The target is a RICIN domain-containing protein from Lentzea.

Target sequence: MEIDLGFRLVNWNSTKCALARGGADNTPIVQYTCLAYQDQRWNLAAKGGGKFQIYNMNSGKCLLVRGSANEAPVVQFTCLDYADQYWEIIPYTPAVYFWLRNVNSGKCLLVRGNNDNAQLVQTECAGYPDQAWAQLAPS

Starting binder: QIYNHFLVDFYSTDEIKDLIRYLKKMIEALSKDDDSSNEKRIKIAKELIKDYKEILRERERLAQ

The two are predicted to dock like this:
């Protein structure tokens, strides 16, 4: 029996990892120094058609962003069958990094700057380093 | 330690080999730049190379 420990999501620009502190609905997703903590571990639930939910291994809750506004905050919420919780993973060829595009808004996950606890938001997909993420081992 | 390598679904074995070559070139370029933040980027790139080499080894085992 193999246990899936998930993965961490590291931002290319900041070199920091996405996390959600605690288990509450609407907890903002932030970046923090990459550490081997359960709240920095994520996993995928395939929804078909190249779409995925991305859930936090500590809380069991899904990444979402409500609405289509630039800078709308990315939060966690109970995993439900809604497009604002669905993401597309768009790899750069032949690059190692990828965009994470929200199905509802068509916009990309990013975090601005290098500060611990900066909130993740969405904005138009534009190939900038702060929109580029890589998958790291859980530890 | 086992985790979900979702990139496996996007890349052939030859493409993963190309990504490893790309990462090695990126490490070389970052090492020439005197920017201290590149140390963390180099560390991440080395971790990715390690992960991709494990994927290649697992594919070789499964192909037998």

All structures and outcomes here are computed, and none comes from an experiment.

Q: The binder's Phe6 lies against target Phe7, Leu44, Ile89, Phe98 and Gln135, while Leu7 meets target Phe98, Leu23 target Val96, and Lys40 target Thr15. What do F6L, L7N, L23F and K40R do?

A: The variant is predicted to bind worse, with no reliable placement on the target. Shrinking one hydrophobic loop residue and making its neighbor polar may leave that greasy patch poorly covered.

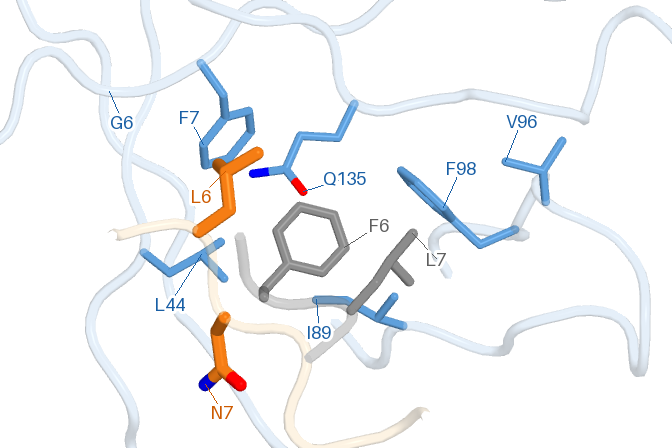
F6L and L7N near target Phe7, Leu44 and Phe98, with old side chains gray, new ones orange and target residues blue. In every panel, a dashed line is a polar contact in that particular model; the text goes by what most predictions agree on, which may be fewer bonds.

Q: What about Y3M, L19G and Y22F? Tyr3 touches target Ala137 and Pro138; in the first helix, Leu19 covers target Pro94, Ala95 and Val96, and Tyr22 meets that valine.

A: These replacements are expected to help, and all enter the current lead. Met3 meets target Gln135, Gly19 makes little contact, and Phe22 settles against target Trp12, Thr93, Pro94 and Tyr97. Losing the leucine may let the helix bring its ring to this aromatic patch.

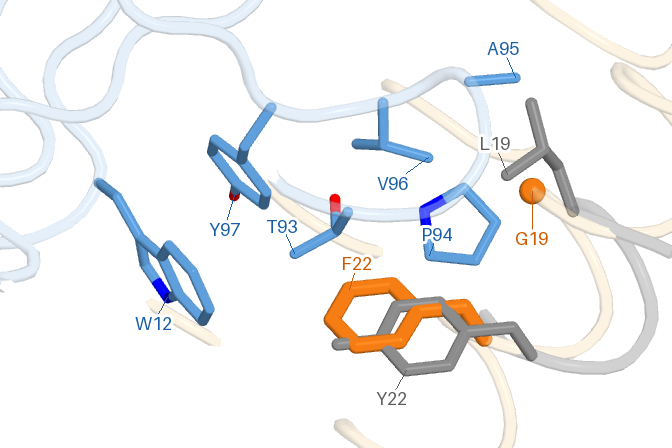
Y22F and L19G beside target Trp12, Pro94 and Tyr97.

Q: In the second helix, Ile44 contacts target Val10 and Thr15, Glu47 grazes target Leu136, and Tyr52 hydrogen-bonds to target Ala95's backbone. How do I44T, E47L and Y52F fare?

A: The model finds binding less likely and gives no dependable pose. Losing the tyrosine hydroxyl or some of the isoleucine's hydrophobic surface could contribute.

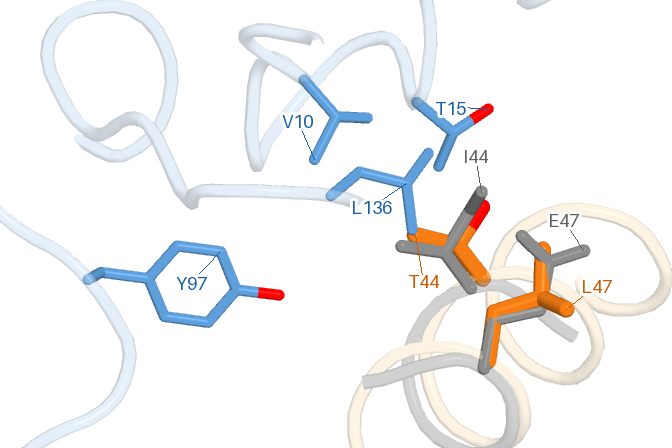
I44T and E47L near target Val10, Thr15 and Leu136.

Q: What follows from F6D, F10I and I44V? Phe6 occupies the patch around target Leu44, Phe10 touches target Phe52, and Ile44 meets target Val10 and Thr15.

A: Predicted affinity is about unchanged, so the current lead stays. Asp6 makes scant contact, but Leu7 gains target Phe7 and Leu44, perhaps compensating. Ile10 reaches target Ile89 and Pro91, and Val44 keeps its partners.

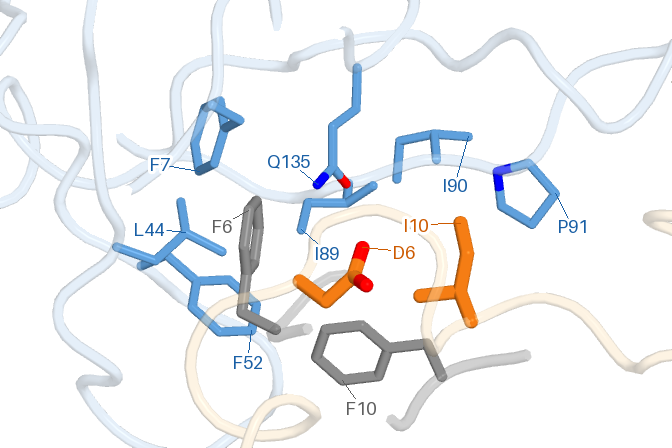
F6D and F10I near target Leu44, Phe52 and Ile89.

Q: Suppose F6I and F10I come with R41L and D51Y. Arg41 hydrogen-bonds to the backbone of target Asn13, and Asp51 to that of target Ala137. What happens?

A: The combination is expected to hurt, and the pose becomes uncertain. Since F10I has appeared in a neutral variant, suspicion falls more on Ile6 or the loss of two hydrogen-bonding side chains.

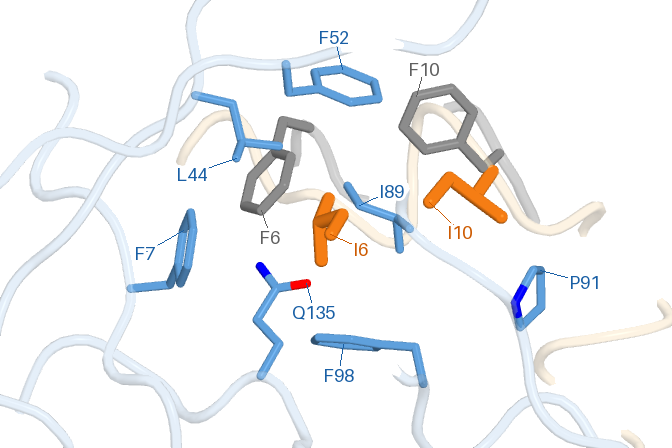
F6I and F10I near target Phe7, Phe52 and Ile89.

Q: Asn4 hydrogen-bonds to target Asp4 and Asn43, Leu7 contacts target Phe98 and Gln135, and Glu15 brushes target Ala95. What do N4R, L7R, E15D and I44V do?

A: The variant is predicted to bind worse and has no trustworthy pose. Two long, charged side chains probably suit this partly hydrophobic site poorly.

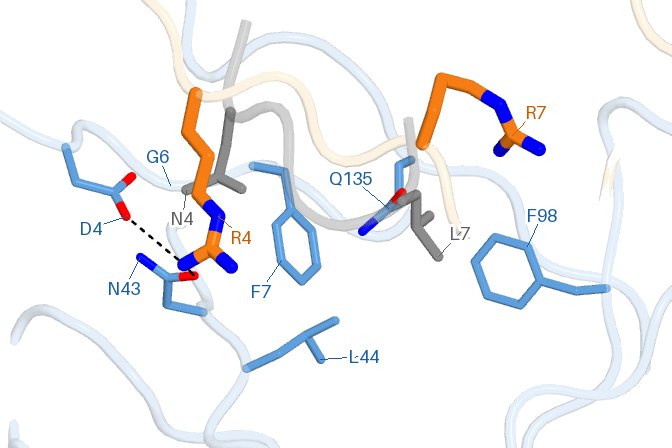
N4R and L7R near target Asp4, Asn43 and Phe98.

Q: How about M3F, F6Y, S12T and R41K? Met3 touches target Gln135, Phe6 the patch around target Leu44, Ser12 nothing consistently, and Arg41 target Asn13 and Thr15.

A: They are expected to enhance affinity greatly, and all four join the current lead. Phe3 meets target Glu2, Tyr6 rests on target Phe7 and Ala137, Lys41 keeps both partners without the hydrogen bond, and Thr12 stays free. These contacts do not explain so large a gain.

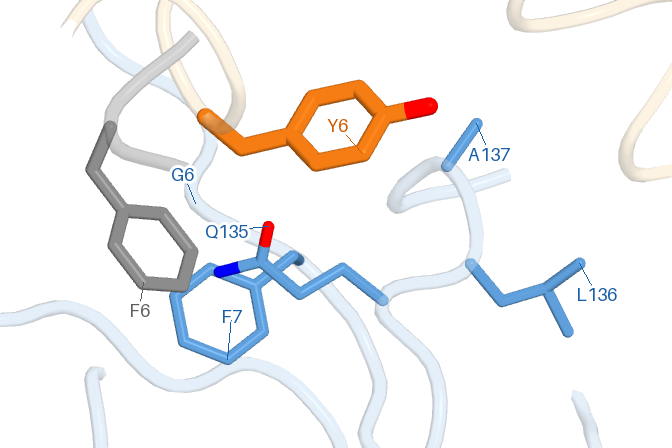
F6Y beside target Phe7, Gln135 and Ala137.

Q: Ile2 rests on target Leu5, and Ala45 has no lasting contact. What do I2R and A45H bring?

A: By the model, binding is more likely, and both replacements are kept. The binder shifts: Arg2 only skims target Pro138, His45 reaches target Thr15, and Asn4 gains hydrogen bonds to target Asn43 and Gln135. The benefit may come from this reseating.

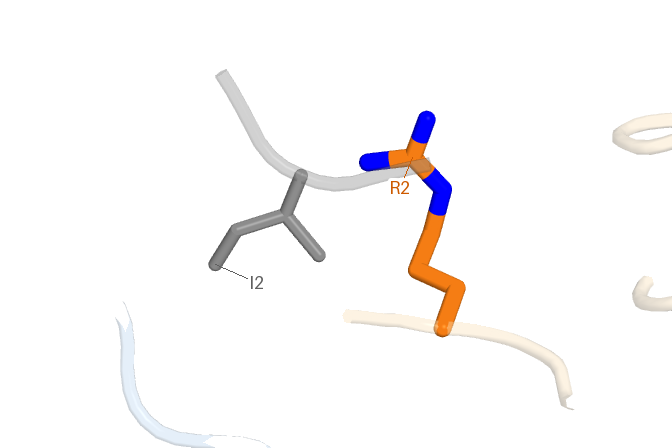
I2R, with no target residue near enough to draw.

Q: Glu15 grazes target Ala95, Leu23 and Tyr52 contact target Val96, and Leu48 covers target Val10 and Leu136. What comes of E15D, L23M, L48N and Y52F?

A: Predicted binding is far worse, with no convincing pose. A polar amide between two hydrophobic target residues is a plausible cause, though not isolated.

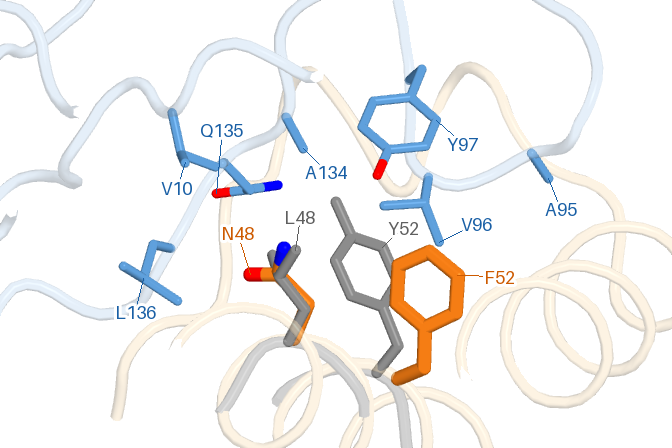
L48N and Y52F near target Val10, Val96 and Leu136.

Q: Asn4 now touches target Phe7 and Leu44 and hydrogen-bonds to target Asn43 and Gln135; Leu30 has no regular partner. What do N4S and L30M do?

A: They are expected to reduce affinity. Met30 stays off the target and Ser4 makes only glancing contacts, suggesting serine is too short to replace the amide.

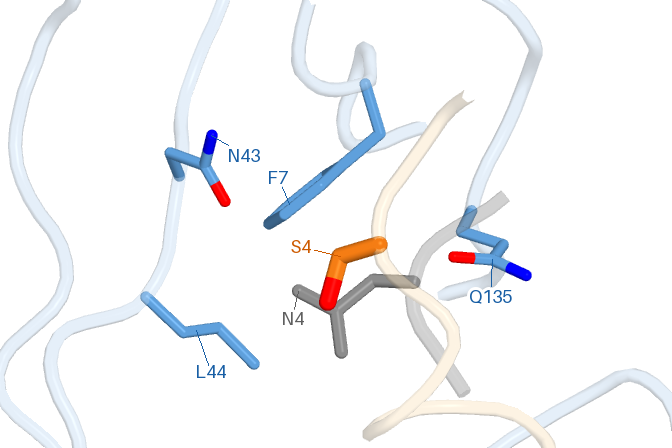
N4S beside target Phe7, Asn43 and Gln135.

Q: What if N4S comes instead with H5N and E54A, at two positions without steady contacts?

A: The variant is much less likely to bind, by the model. Ser4 keeps only the backbone hydrogen bond to target Gln135. Asn5 and Ala54 remain unengaged, so contacts do not explain the steeper drop.

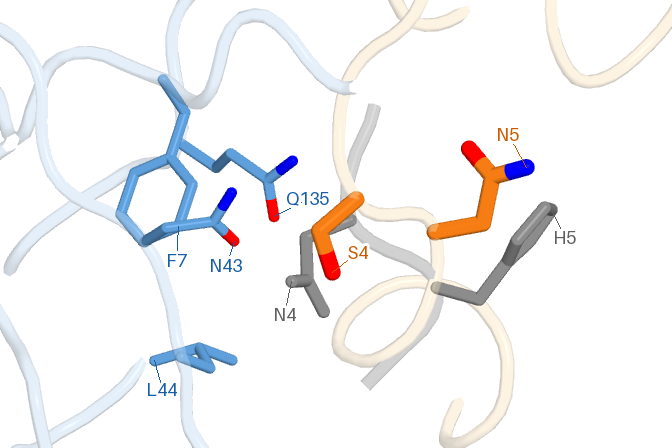
N4S and H5N near target Asn43, Leu44 and Gln135.

Q: Gln1 is free, while Leu23 and Tyr52 share target Val96. How do Q1H, L23Y and Y52M fare?

A: They are expected to hurt badly. Tyr23 reaches target Trp12 and Tyr97 and hydrogen-bonds to the backbone of target Pro94 and Ala95, and Met52 keeps its partner. However, Tyr6, Leu7 and Leu48 each lose a contact, so the added bulk may disturb the fit elsewhere.

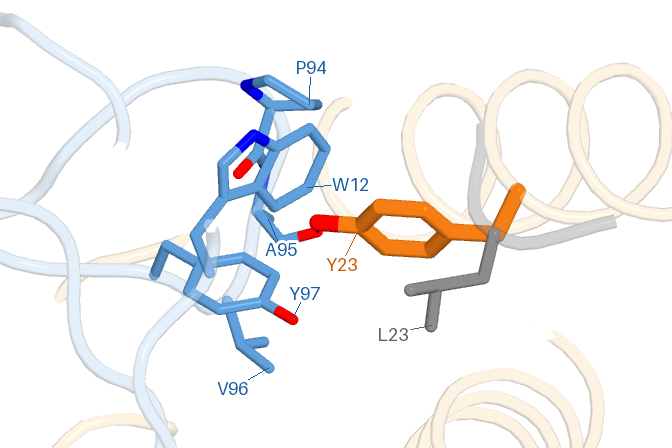
L23Y beside target Trp12, Pro94 and Tyr97.

Q: His5 has no steady partner, and Gly19 lightly touches target Pro94 and Ala95. What follows from H5N and G19N?

A: The model predicts far worse binding. Asn19 meets target Val96, the binder moves, and Asn4 loses target Phe7, Leu44 and Gln135. A side chain at 19 may crowd the target loop, though H5N could share responsibility.

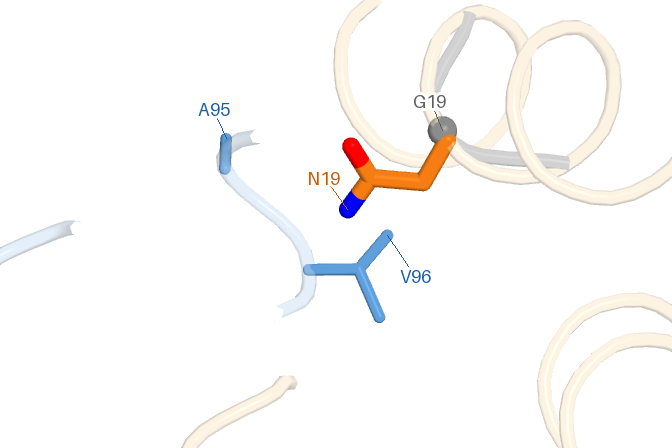
G19N beside target Ala95 and Val96.

Q: Phe3 leans on target Gln135, and Phe10 on target Ile89 and Pro91. What do F3A and F10Y do?

A: A large reduction in affinity is expected. Ala3 hardly reaches the target, while Tyr10 keeps both partners. The lost ring or the added hydroxyl may unsettle the loop, where Asn4 and Tyr6 each lose a contact.

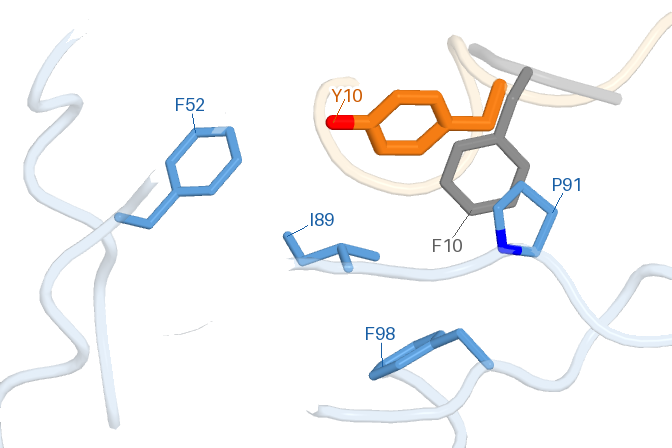
F10Y near target Phe52, Ile89 and Pro91.

Q: What about N4H, F10W, K41R and I44W? Asn4 bonds to target Asn43, Phe10 contacts target Ile89 and Pro91, Lys41 target Thr15, and Ile44 target Thr15, Cys34 and Leu136.

A: Binding becomes much less likely in the model. Trp44 spreads over target Val10, Trp12 and Tyr97, Trp10 reaches target Leu44, and Arg41 adds backbone hydrogen bonds. But the binder shifts and His4 loses the asparagine's partners; the larger side chains may displace the loop.

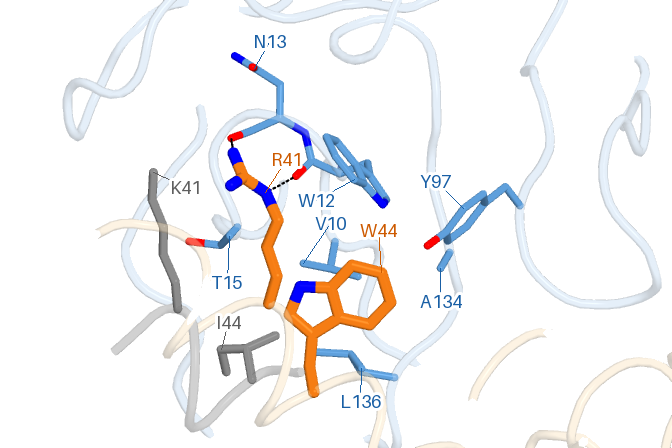
I44W and K41R near target Val10, Trp12 and Asn13.

Q: Tyr6 now contacts target Leu44, Ala46 and Phe52, His45 target Thr15, Leu48 target Val10 and Leu136, and Tyr52 target Val96. How do Y6F, H45F, L48K and Y52F fare?

A: The variant is predicted to bind far worse, without a credible pose. Lys48 would put charge on a hydrophobic surface, although the two missing hydroxyls may also matter.

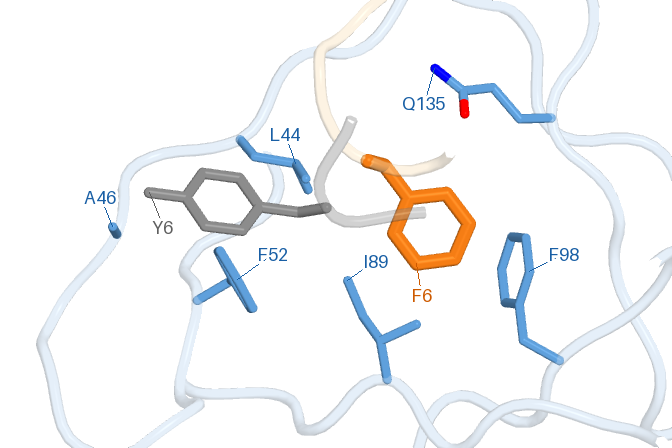
Y6F near target Leu44, Ala46 and Phe52.

Q: Leu7 nestles among target Phe7, Leu44, Ile89, Phe98 and Gln135, the last grazed by Val8. Phe22 meets target Trp12, Pro94 and Tyr97, and His45 target Thr15. What do L7F, V8I, F22N and H45N do?

A: They are expected to hurt considerably. Phe7 of the binder retains only target Gln135, Asn22 only target Pro94, and Ile8 nothing steady. Asn45 hydrogen-bonds to target Tyr97, apparently too little to offset the lost hydrophobic packing.

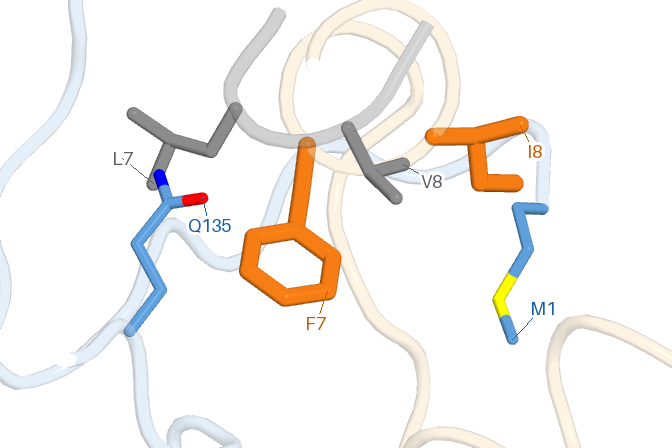
L7F and V8I near target Met1 and Gln135.

Q: With Leu7 and Phe22 in those same sites and Lys40 against target Thr33, what comes of L7E, F22L and K40R?

A: Much worse binding is predicted. Glu7 all but leaves the hydrophobic patch, and Leu22 loses target Tyr97. Arg40 hydrogen-bonds to the backbone of target Ser14 and Thr15 but approaches target Lys16, which may repel it.

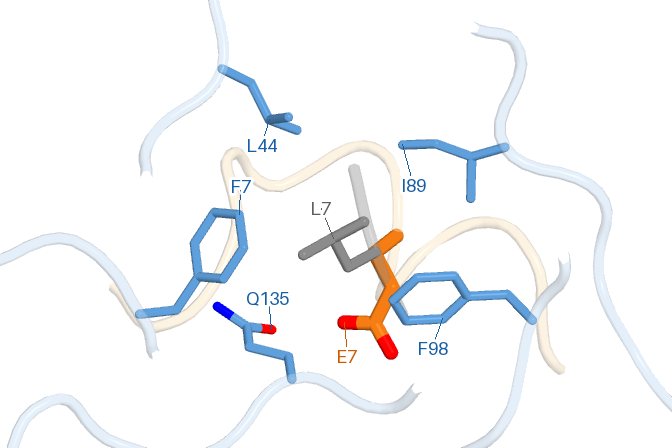
L7E near target Phe7, Leu44 and Phe98.

The best design carries I2R, Y3F, F6Y, S12T, L19G, Y22F, R41K and A45H, and is predicted to bind far better than the start: QRFNHYLVDFYTTDEIKDGIRFLKKMIEALSKDDDSSNEKKIKIHKELIKDYKEILRERERLAQ

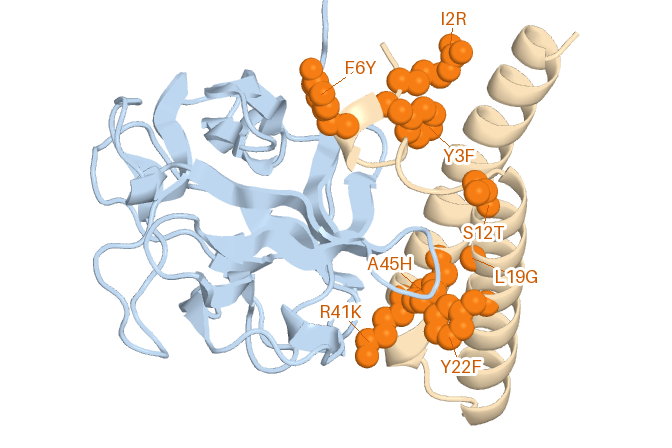
The final complex, with the target pale blue, the binder pale orange and changed side chains as orange spheres.

In the binder's opening loop, the predictions favor Asn4 hydrogen-bonding to target Asn43 and Gln135, and Leu7 filling the patch around target Phe7, Leu44, Ile89 and Phe98. Aromatic rings at 3, 6, 10 and 11 flank them. In the first helix, they favor glycine at 19 with phenylalanine at 22 against target Trp12, Pro94 and Tyr97.

The second helix is favored with medium-sized hydrophobic residues at 44 and 48, covering target Val10, Thr15 and Leu136, and Tyr52 beside target Val96. Glu47 forms a salt bridge with target Arg8, and Asp51 hydrogen-bonds to target Ala137's backbone.

The predictions disfavor replacing Asn4, polar or charged residues at 7 and 48, and extra bulk at 7, 19, 23 and 44. Because replacements always came in groups, these single-position preferences remain inferences.